The target is a bacterial oxygen-insensitive NADPH nitroreductase, a flavin enzyme that reduces nitroaromatic compounds. The site is a patch of helices and neighboring loops, and the binder is a 114-residue nanobody (VHH).

Target sequence: MIRDLVEKSRSFRGYDPSYRLTEPDLLELVDCARLTPSAMNRQPLKYYLAWEQEETATIQALTKWAGALQQVTLPHAGHYPPAFIVICQDIQISASLNAFLKDVGIAAQTMLLAAAEKGLGGCMVGNFVPESIREALGLPETLVPQLIVAVGKPDETVVLTGMPEDGSTAYYRDENDVHYVPKRPLAELVIPHTVVQAGADSRG

Starting nanobody: QVQLVESGGGLVQVGGSLRLSCVVSGSNFSDSFVGWYRQAPGKRREMVADITDTGLAVYAGSVKGRFTISRDNAKKTSYLQMNNVKPEDTGVYYCRLFSDDDYWGQGTQVTVSS

Predicted starting complex, target first:
Amino acid sequence: MIRDLVEKSRSFRGYDPSYRLTEPDLLELVDCARLTPSAMNRQPLKYYLAWEQEETATIQALTKWAGALQQVTLPHAGHYPPAFIVICQDIQISASLNAFLKDVGIAAQTMLLAAAEKGLGGCMVGNFVPESIREALGLPETLVPQLIVAVGKPDETVVLTGMPEDGSTAYYRDENDVHYVPKRPLAELVIPHTVVQAGADSRG
Amino acid sequence: QVQLVESGGGLVQVGGSLRLSCVVSGSNFSDSFVGWYRQAPGKRREMVADITDTGLAVYAGSVKGRFTISRDNAKKTSYLQMNNVKPEDTGVYYCRLFSDDDYWGQGTQVTVSS
């Protein structure tokens, strides 16, 4: 069920080093993303698939992870993602990068949900220098990296929790390296309806 | 307060060499990526080189083999060694510090003369 996939699909920052992915594994995820909505159906996104160790190590070195966790470097050495999908916008189709940010998020989340269905997981990584990724991967200037999706077999524990008393949404880890993600209650997110009183209210 | 100060720009003859420096203060320099960008007259700012916190360097194709980026974490300084310079290397060179936030220096002019 979709709720189960959403609950399983955490941002994982630790991966089983013995579990490798191949090009067909990544193609299957992109095939799901290919079917998602695009603004005006323009479909300007292109996907670079990296699963070979040298290339994944390069992408790992060019990305920064978990900036809110000041005292830990993630992923831990030896637990890096075995694969990445670099979502690029092809500016030959459209140069309007902002117009397709929703497309990028939709495609990335769809791939991660598809990964969760297969017992895999990943993380959206936005903290990188796009030009450095492009140059390192030999991509033409017409392909602009927008978001990187890490994919692998998760080897860490990530727990959804309620909001702490101080109202902080910051994720945190305990002494056992369990990662906690506070979620706002549903009632807080739903905008209350009011009775529409168009033109009837007295002015005070 | 994070500050980036570039230096070492100036006039250089075609085929010559120049070394740019960027001194960073007020940051955790060792955890940041450091980049060099340039802007030629009438053109957009473009990446020249970037070096990660672990020392992995990436270069634009137009400068690969001619420029070398380096960093000295003890001095909180990045260097851009520019060799065999060409007229198209003329522009304002900016230091960029990429961390949780993104910081830029004010730039240093490099002019390549024939």

Numbering is sequential along each chain and follows no antibody scheme. All structures and binding changes here are computational predictions, not experimental observations.

On the target, Thr58, Ala61, Leu62, Glu131, Ser132, Glu135 and Ala136 lie in helices, while Thr63, Lys64, Asn127, Phe128 and Val129 lie in loops. In the starting nanobody's CDR1, Asp31 makes a backbone hydrogen bond to target Lys64, and Phe33 rests against target Leu62 and Lys64. In CDR2, Thr52, Leu56 and Val58 gather around that same leucine, and Asp50 hydrogen-bonds to target Ser132. Framework Met47 lies along the target helix bearing Glu131, and Phe98 of CDR3 reaches both target loops.

Round 1 introduces Ser32Thr and Phe33Tyr in CDR1, and the variant is predicted to bind far more weakly than the starting design. Binder Ser32 only grazes target Lys64, whereas Phe33 sits against both that lysine and Leu62. The variant cannot be placed reliably on the target, so its contacts are unknown, and this round cannot separate the two mutations. The starting design remains the current lead.

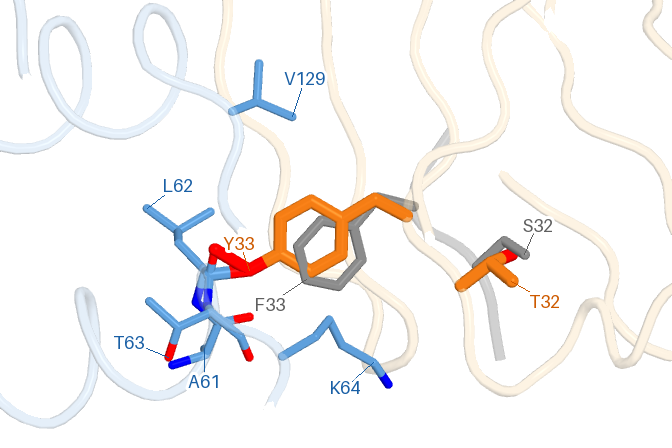
Phe33Tyr and Ser32Thr, with old side chains in gray, new ones in orange, and target residues including Leu62 and Lys64 in blue. Each close-up shows one of several predicted models, with close polar atoms joined by dashes; the text follows the consensus of the predictions, so the two can differ.

Round 2 pairs Asp53Glu in CDR2 with Asp100His in CDR3, a combination computed to be favorable. Binder Asp53 has no steady partner, but the longer glutamate reaches target Lys64 to form a salt bridge. Where Asp100 only brushes target Gly67, the histidine rests on it and hydrogen-bonds to target Asn127. Binder Ser99 also gains a backbone hydrogen bond to that asparagine, while Phe98 loses contact with target Lys64. Either mutation could account for the gain, and both enter the current lead.

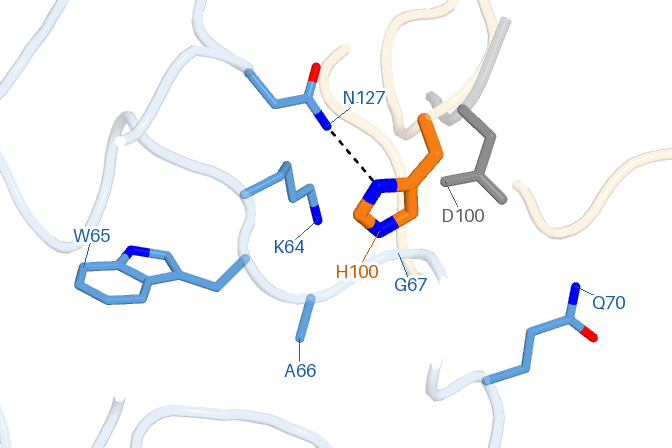
Asp100His with target Lys64, Gly67 and Asn127.

In round 3, Phe33Tyr comes with Arg96Lys in CDR3, and the result is computed to be strongly unfavorable. In the current lead, Phe33 lies against target Leu62 and Lys64, and Arg96 just reaches target Val129. Lysine keeps the positive charge in a shorter side chain, but no dependable structure emerges to show its effect. Suspicion falls on the tyrosine shared with round 1, and neither mutation is kept.

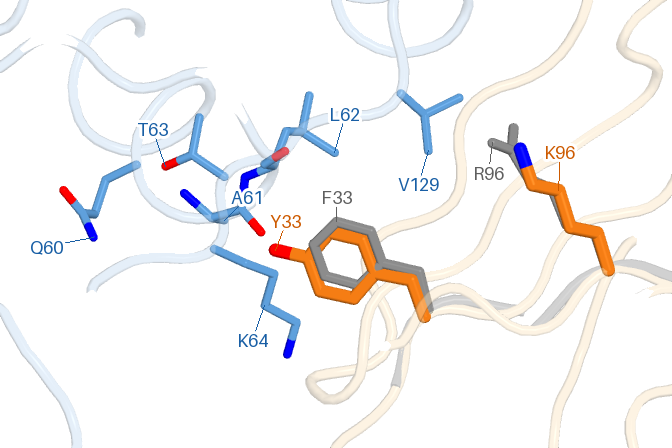
Phe33Tyr and Arg96Lys overlaid on the earlier pose, with target Leu62, Lys64 and Val129.

Round 4 makes the single CDR2 mutation Asp50Phe, and the nanobody is predicted to bind more tightly. The aspartate's hydrogen bond to target Ser132 gives way to a ring nestled against target Leu62, Val129 and Ser132. Covering the nonpolar leucine and valine probably outweighs the lost bond. Elsewhere, framework Tyr37 now touches and hydrogen-bonds to target Glu131, binder Arg96 settles onto target Val129, and binder Val58 leaves target Ser132. Phe50 is carried forward.

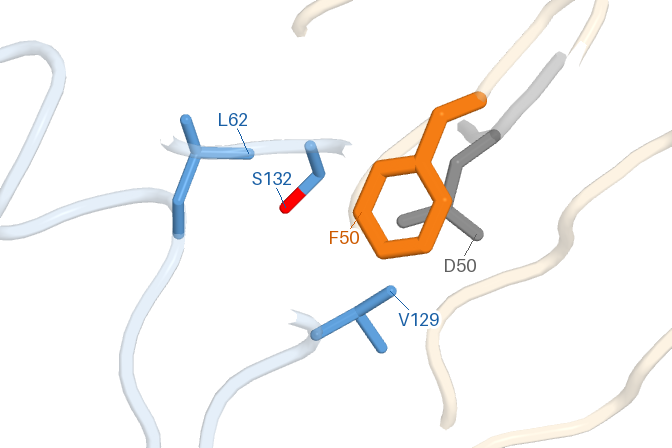
Asp50Phe with target Leu62, Val129 and Ser132.

Round 5 tries Phe33Ile alone, which is computed to be highly unfavorable and is dropped. The ring that meets target Leu62 and Lys64 becomes a smaller, branched side chain, and the complex can no longer be modelled with confidence. Since isoleucine is also hydrophobic, the position seems to depend on size or shape as well.

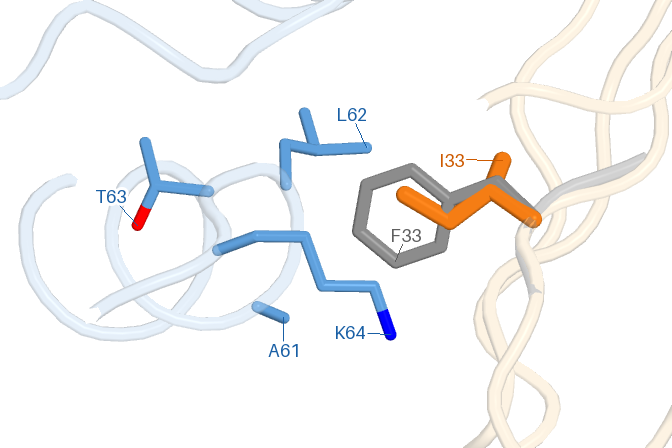
Phe33Ile overlaid on the earlier pose, with target Ala61 through Lys64.

Round 6 combines Thr52Phe and Val58Arg in CDR2, giving a design predicted to bind much more weakly. Binder Thr52 lightly touches target Ala61 and Leu62, while Val58 fits against target Leu62, Glu135 and Ala136. Both replacements are much larger, so crowding is plausible, but there is no trustworthy pose to confirm it or to single out either one. The current lead stands.

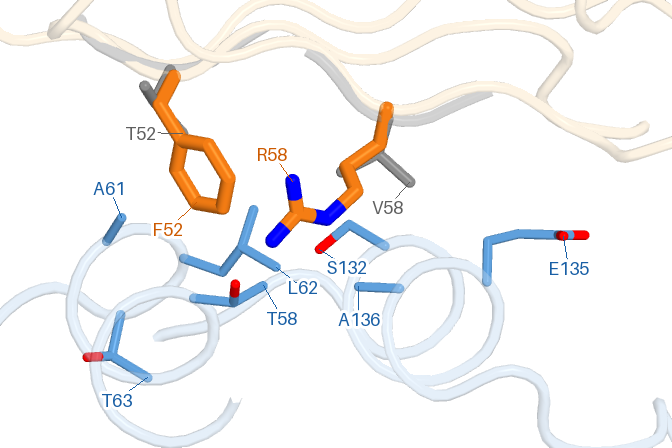
Thr52Phe and Val58Arg overlaid on the earlier pose, with target Ala61, Leu62, Glu135 and Ala136.

With Ala57Thr in CDR2 and Phe98Lys in CDR3, the round 7 variant is predicted to bind more tightly. Binder position 57 has no steady target contact before or after. At position 98, a ring lying across target Asn127, Phe128 and Val129 becomes a lysine that hydrogen-bonds to the asparagine and still leans on the valine. A polar partner for target Asn127 is the likelier source of the gain, although the mutations are not tested separately. Both join the current lead.

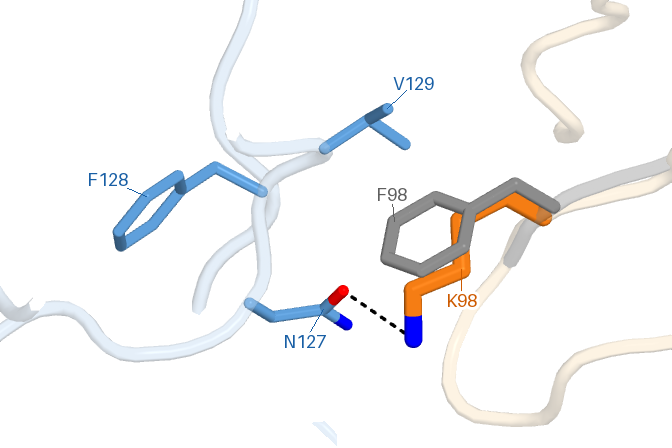
Phe98Lys with target Asn127, Phe128 and Val129.

Round 8 brings Val58Asp and Arg96Tyr, together computed to be very unfavorable. In the current lead, Val58 meets target Leu62, Glu135 and Ala136, and Arg96 lies on target Val129. Aspartate would put a negative charge beside a leucine and a glutamate, and tyrosine would replace a flexible, charged chain with a rigid ring. Either could hurt, but the variant's placement is too uncertain to tell, and both are discarded.

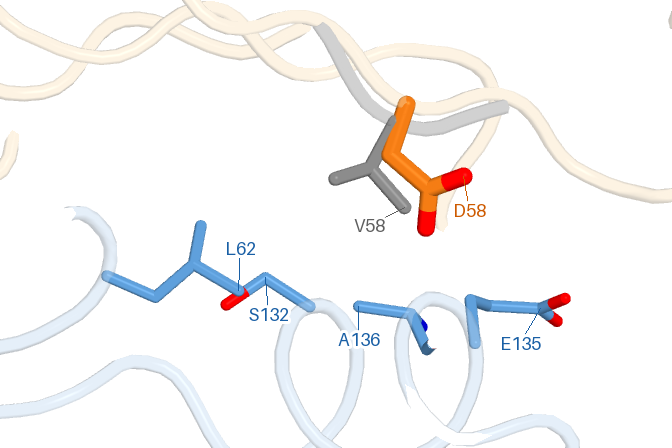
Val58Asp overlaid on the earlier pose, with target Leu62, Glu135 and Ala136.

Round 9 restores a starting residue with Glu53Asp, and predicted binding is about the same. The salt bridge with target Lys64 fades to a glancing contact, and binder Lys98 loses its hydrogen bond to target Asn127. The bridge apparently contributes little, as is common where water competes for charged groups. This hints that His100 mattered more in round 2, though the surrounding design has since changed. The current lead keeps Glu53.

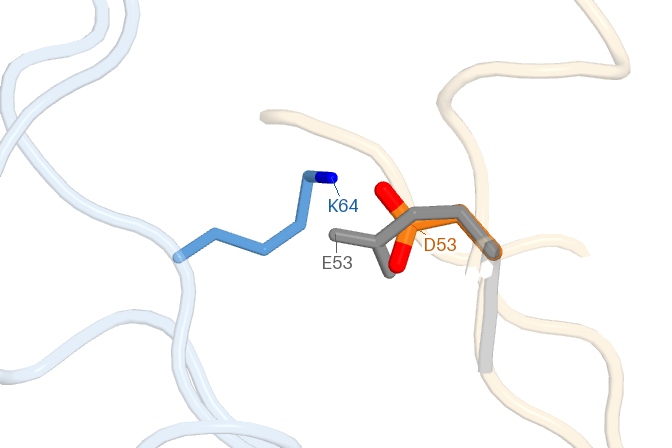
Glu53Asp with target Lys64.

Round 10 tests Phe33Gln with Tyr59Ile in CDR2, and the variant is predicted to bind far more weakly. Binder Phe33 by now spans target Leu62, Thr63 and Lys64, while Tyr59 only skims target Glu135. No reliable arrangement is found for the variant. Trading a well-seated ring for a polar amide is the more likely cause, but Tyr59Ile cannot be cleared, and neither is retained.

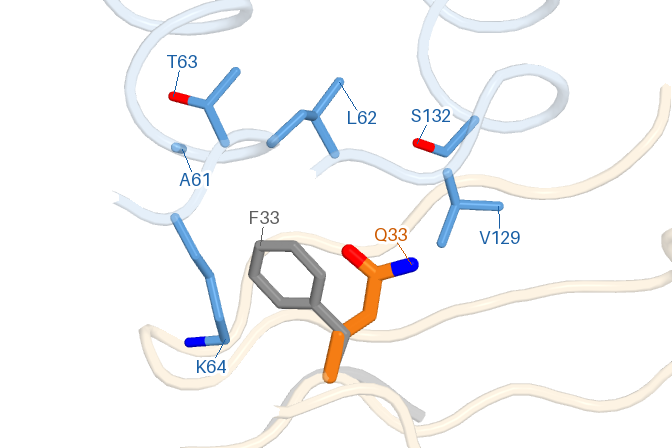
Phe33Gln overlaid on the earlier pose, with target Leu62, Thr63 and Lys64.

Val58Phe, the only mutation in round 11, is computed to be strongly unfavorable. The ring keeps the valine's contacts with target Leu62 and Ala136 but exchanges target Glu135 for Thr58, and binder Leu56 comes away from target Leu62. The extra bulk seems to disturb how CDR2 fits around that leucine, even though the side chain remains hydrophobic. The valine stays.

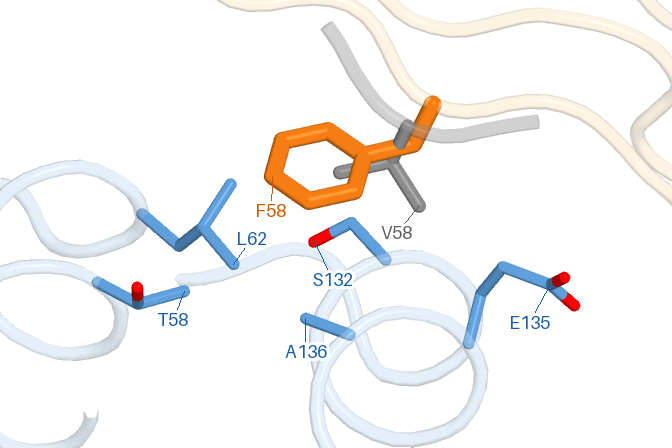
Val58Phe with target Thr58, Leu62, Glu135 and Ala136.

Round 12 places Ser32Trp in CDR1 and leaves predicted binding essentially unchanged. The serine has only a marginal contact with target Lys64, and the tryptophan has no steady contact at all. So large a residue is probably tolerated because it lies outside the packed interface. The current lead retains Ser32.

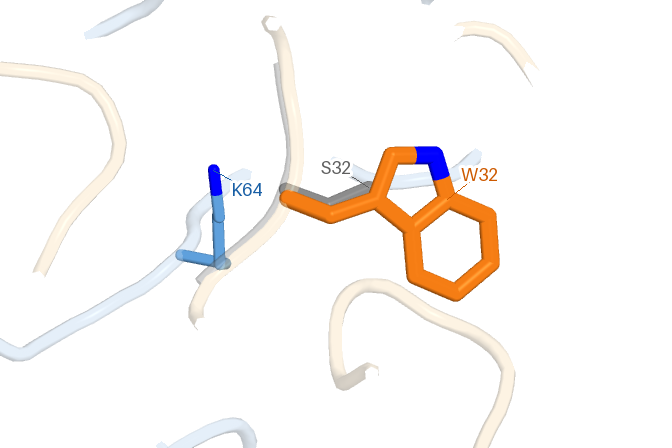
Ser32Trp with target Lys64.

In round 13, Arg96Ile yields a nanobody predicted to bind much more weakly. The arginine lies against target Val129, but the shorter isoleucine finds no lasting partner. The losses spread: binder Met47 parts from target Glu135, and binder Phe50 from target Leu62 and Ser132. Arg96 thus appears to help seat its neighbors as well as making its own contact, and it is kept.

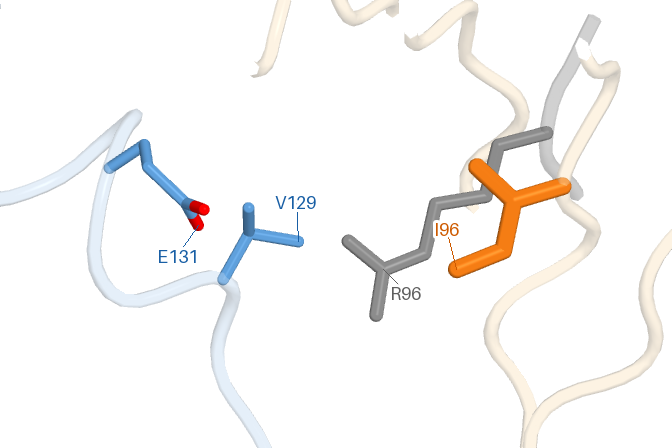
Arg96Ile with target Val129 and Glu131.

Round 14 makes Phe33Asn, computed to be unfavorable by a wide margin. A small, polar asparagine presumably cannot cover target Leu62, Thr63 and Lys64 as the ring does, although the modelled complex is too uncertain to show new contacts. The current lead is unchanged.

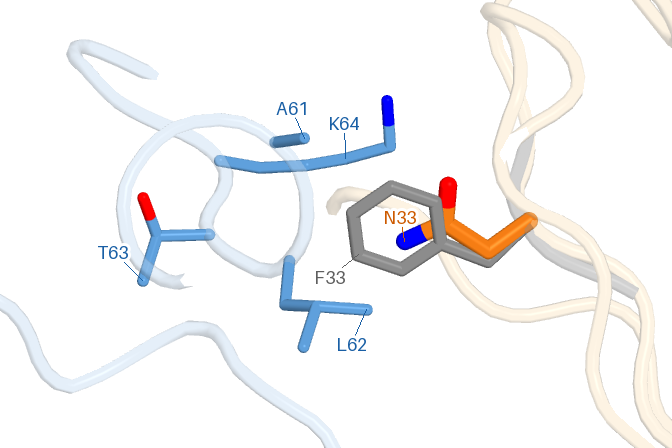
Phe33Asn overlaid on the earlier pose, with target Ala61 through Lys64.

Round 15 tests Phe33Tyr by itself, and this design is predicted to bind far more weakly. The tyrosine hydrogen-bonds to the backbone of target Leu62 and touches target Lys64 and Val129, but gives up the phenylalanine's packing on target Leu62 and Thr63. Binder Ser99 also loses its backbone hydrogen bond to target Asn127. Making room for the hydroxyl probably shifts the ring at a cost the new bond cannot repay. The mutation is rejected, and it could alone explain rounds 1 and 3.

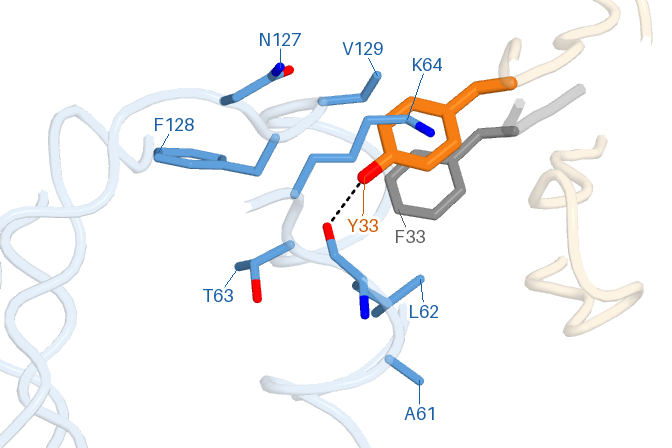
Phe33Tyr with target Leu62, Thr63, Lys64, Asn127 and Val129.

Round 16 changes CDR3 with Lys98His, which is computed to be favorable. Both residues hydrogen-bond to target Asn127 and rest on target Val129, so the contacts do not explain the gain. One possibility is that the stiffer histidine gives up less freedom of movement on binding while still offering the polar group that phenylalanine lacks. His98 enters the current lead.

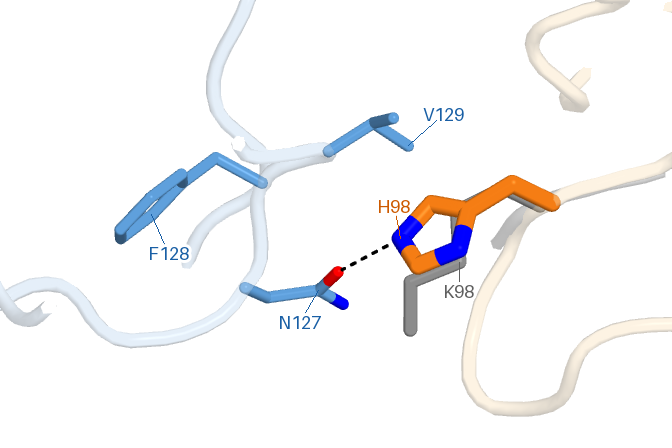
Lys98His with target Asn127, Phe128 and Val129.

Round 17 tries Phe33Leu, and the variant is predicted to bind much more weakly. Leucine still touches target Leu62 and Lys64 but misses Thr63, and binder Leu56 slips off target Leu62. Binder Thr52 gains contact with target Ala61, and binder His100 regains a hydrogen bond to target Asn127 that has lapsed in the current lead. These gains apparently cannot replace the broad, flat face of the ring, and Phe33 stays.

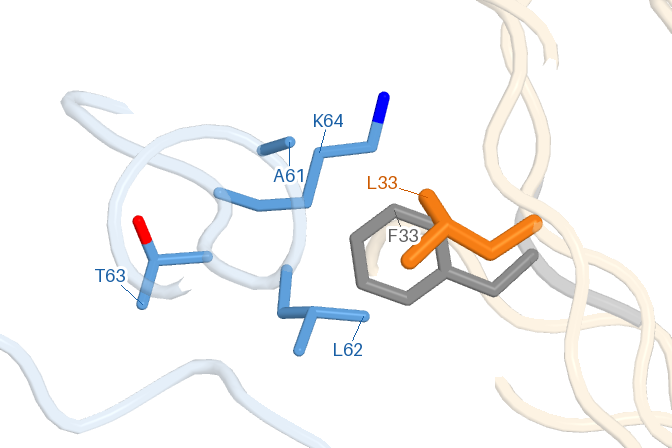
Phe33Leu with target Ala61, Leu62, Thr63 and Lys64.

The best design overall is the one from round 16, carrying Asp50Phe, Asp53Glu, Ala57Thr, Phe98His and Asp100His. It is predicted to bind far more tightly than the starting nanobody, and its interface is modelled with confidence.

Final nanobody: QVQLVESGGGLVQVGGSLRLSCVVSGSNFSDSFVGWYRQAPGKRREMVAFITETGLTVYAGSVKGRFTISRDNAKKTSYLQMNNVKPEDTGVYYCRLHSHDDYWGQGTQVTVSS

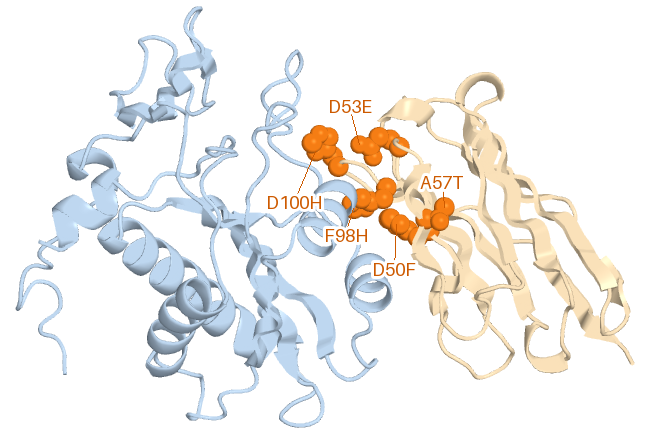
The whole final complex, with the target in pale blue, the binder in pale orange, and side chains that differ from the start as orange spheres.

Against this target, the predictions favor a closely fitted hydrophobic cluster around target Leu62, built from binder Phe33, Phe50, Leu56 and Val58. Position 33 prefers phenylalanine to every alternative tried, position 50 does better with a ring that also reaches target Val129 than with aspartate, and position 58 suits a compact valine.

Beside that cluster, the favored design has a long arginine at binder position 96, which in the final model lies on target Val129 and forms a salt bridge with target Glu131. Framework Tyr37 and Met47 rest on the same glutamate. Binder position 98 does best with a side chain that both packs and hydrogen-bonds to target Asn127, histidine ahead of lysine, supported by the backbone bond from binder Ser99. Binder positions 32 and 53 tolerate the substitutions tried, while the separate value of Thr57 and His100 is unresolved. The changes to avoid, according to the predictions, are a hydroxyl, an amide or an aliphatic side chain at 33, extra bulk and possibly charge at 58, and a short, branched residue at 96.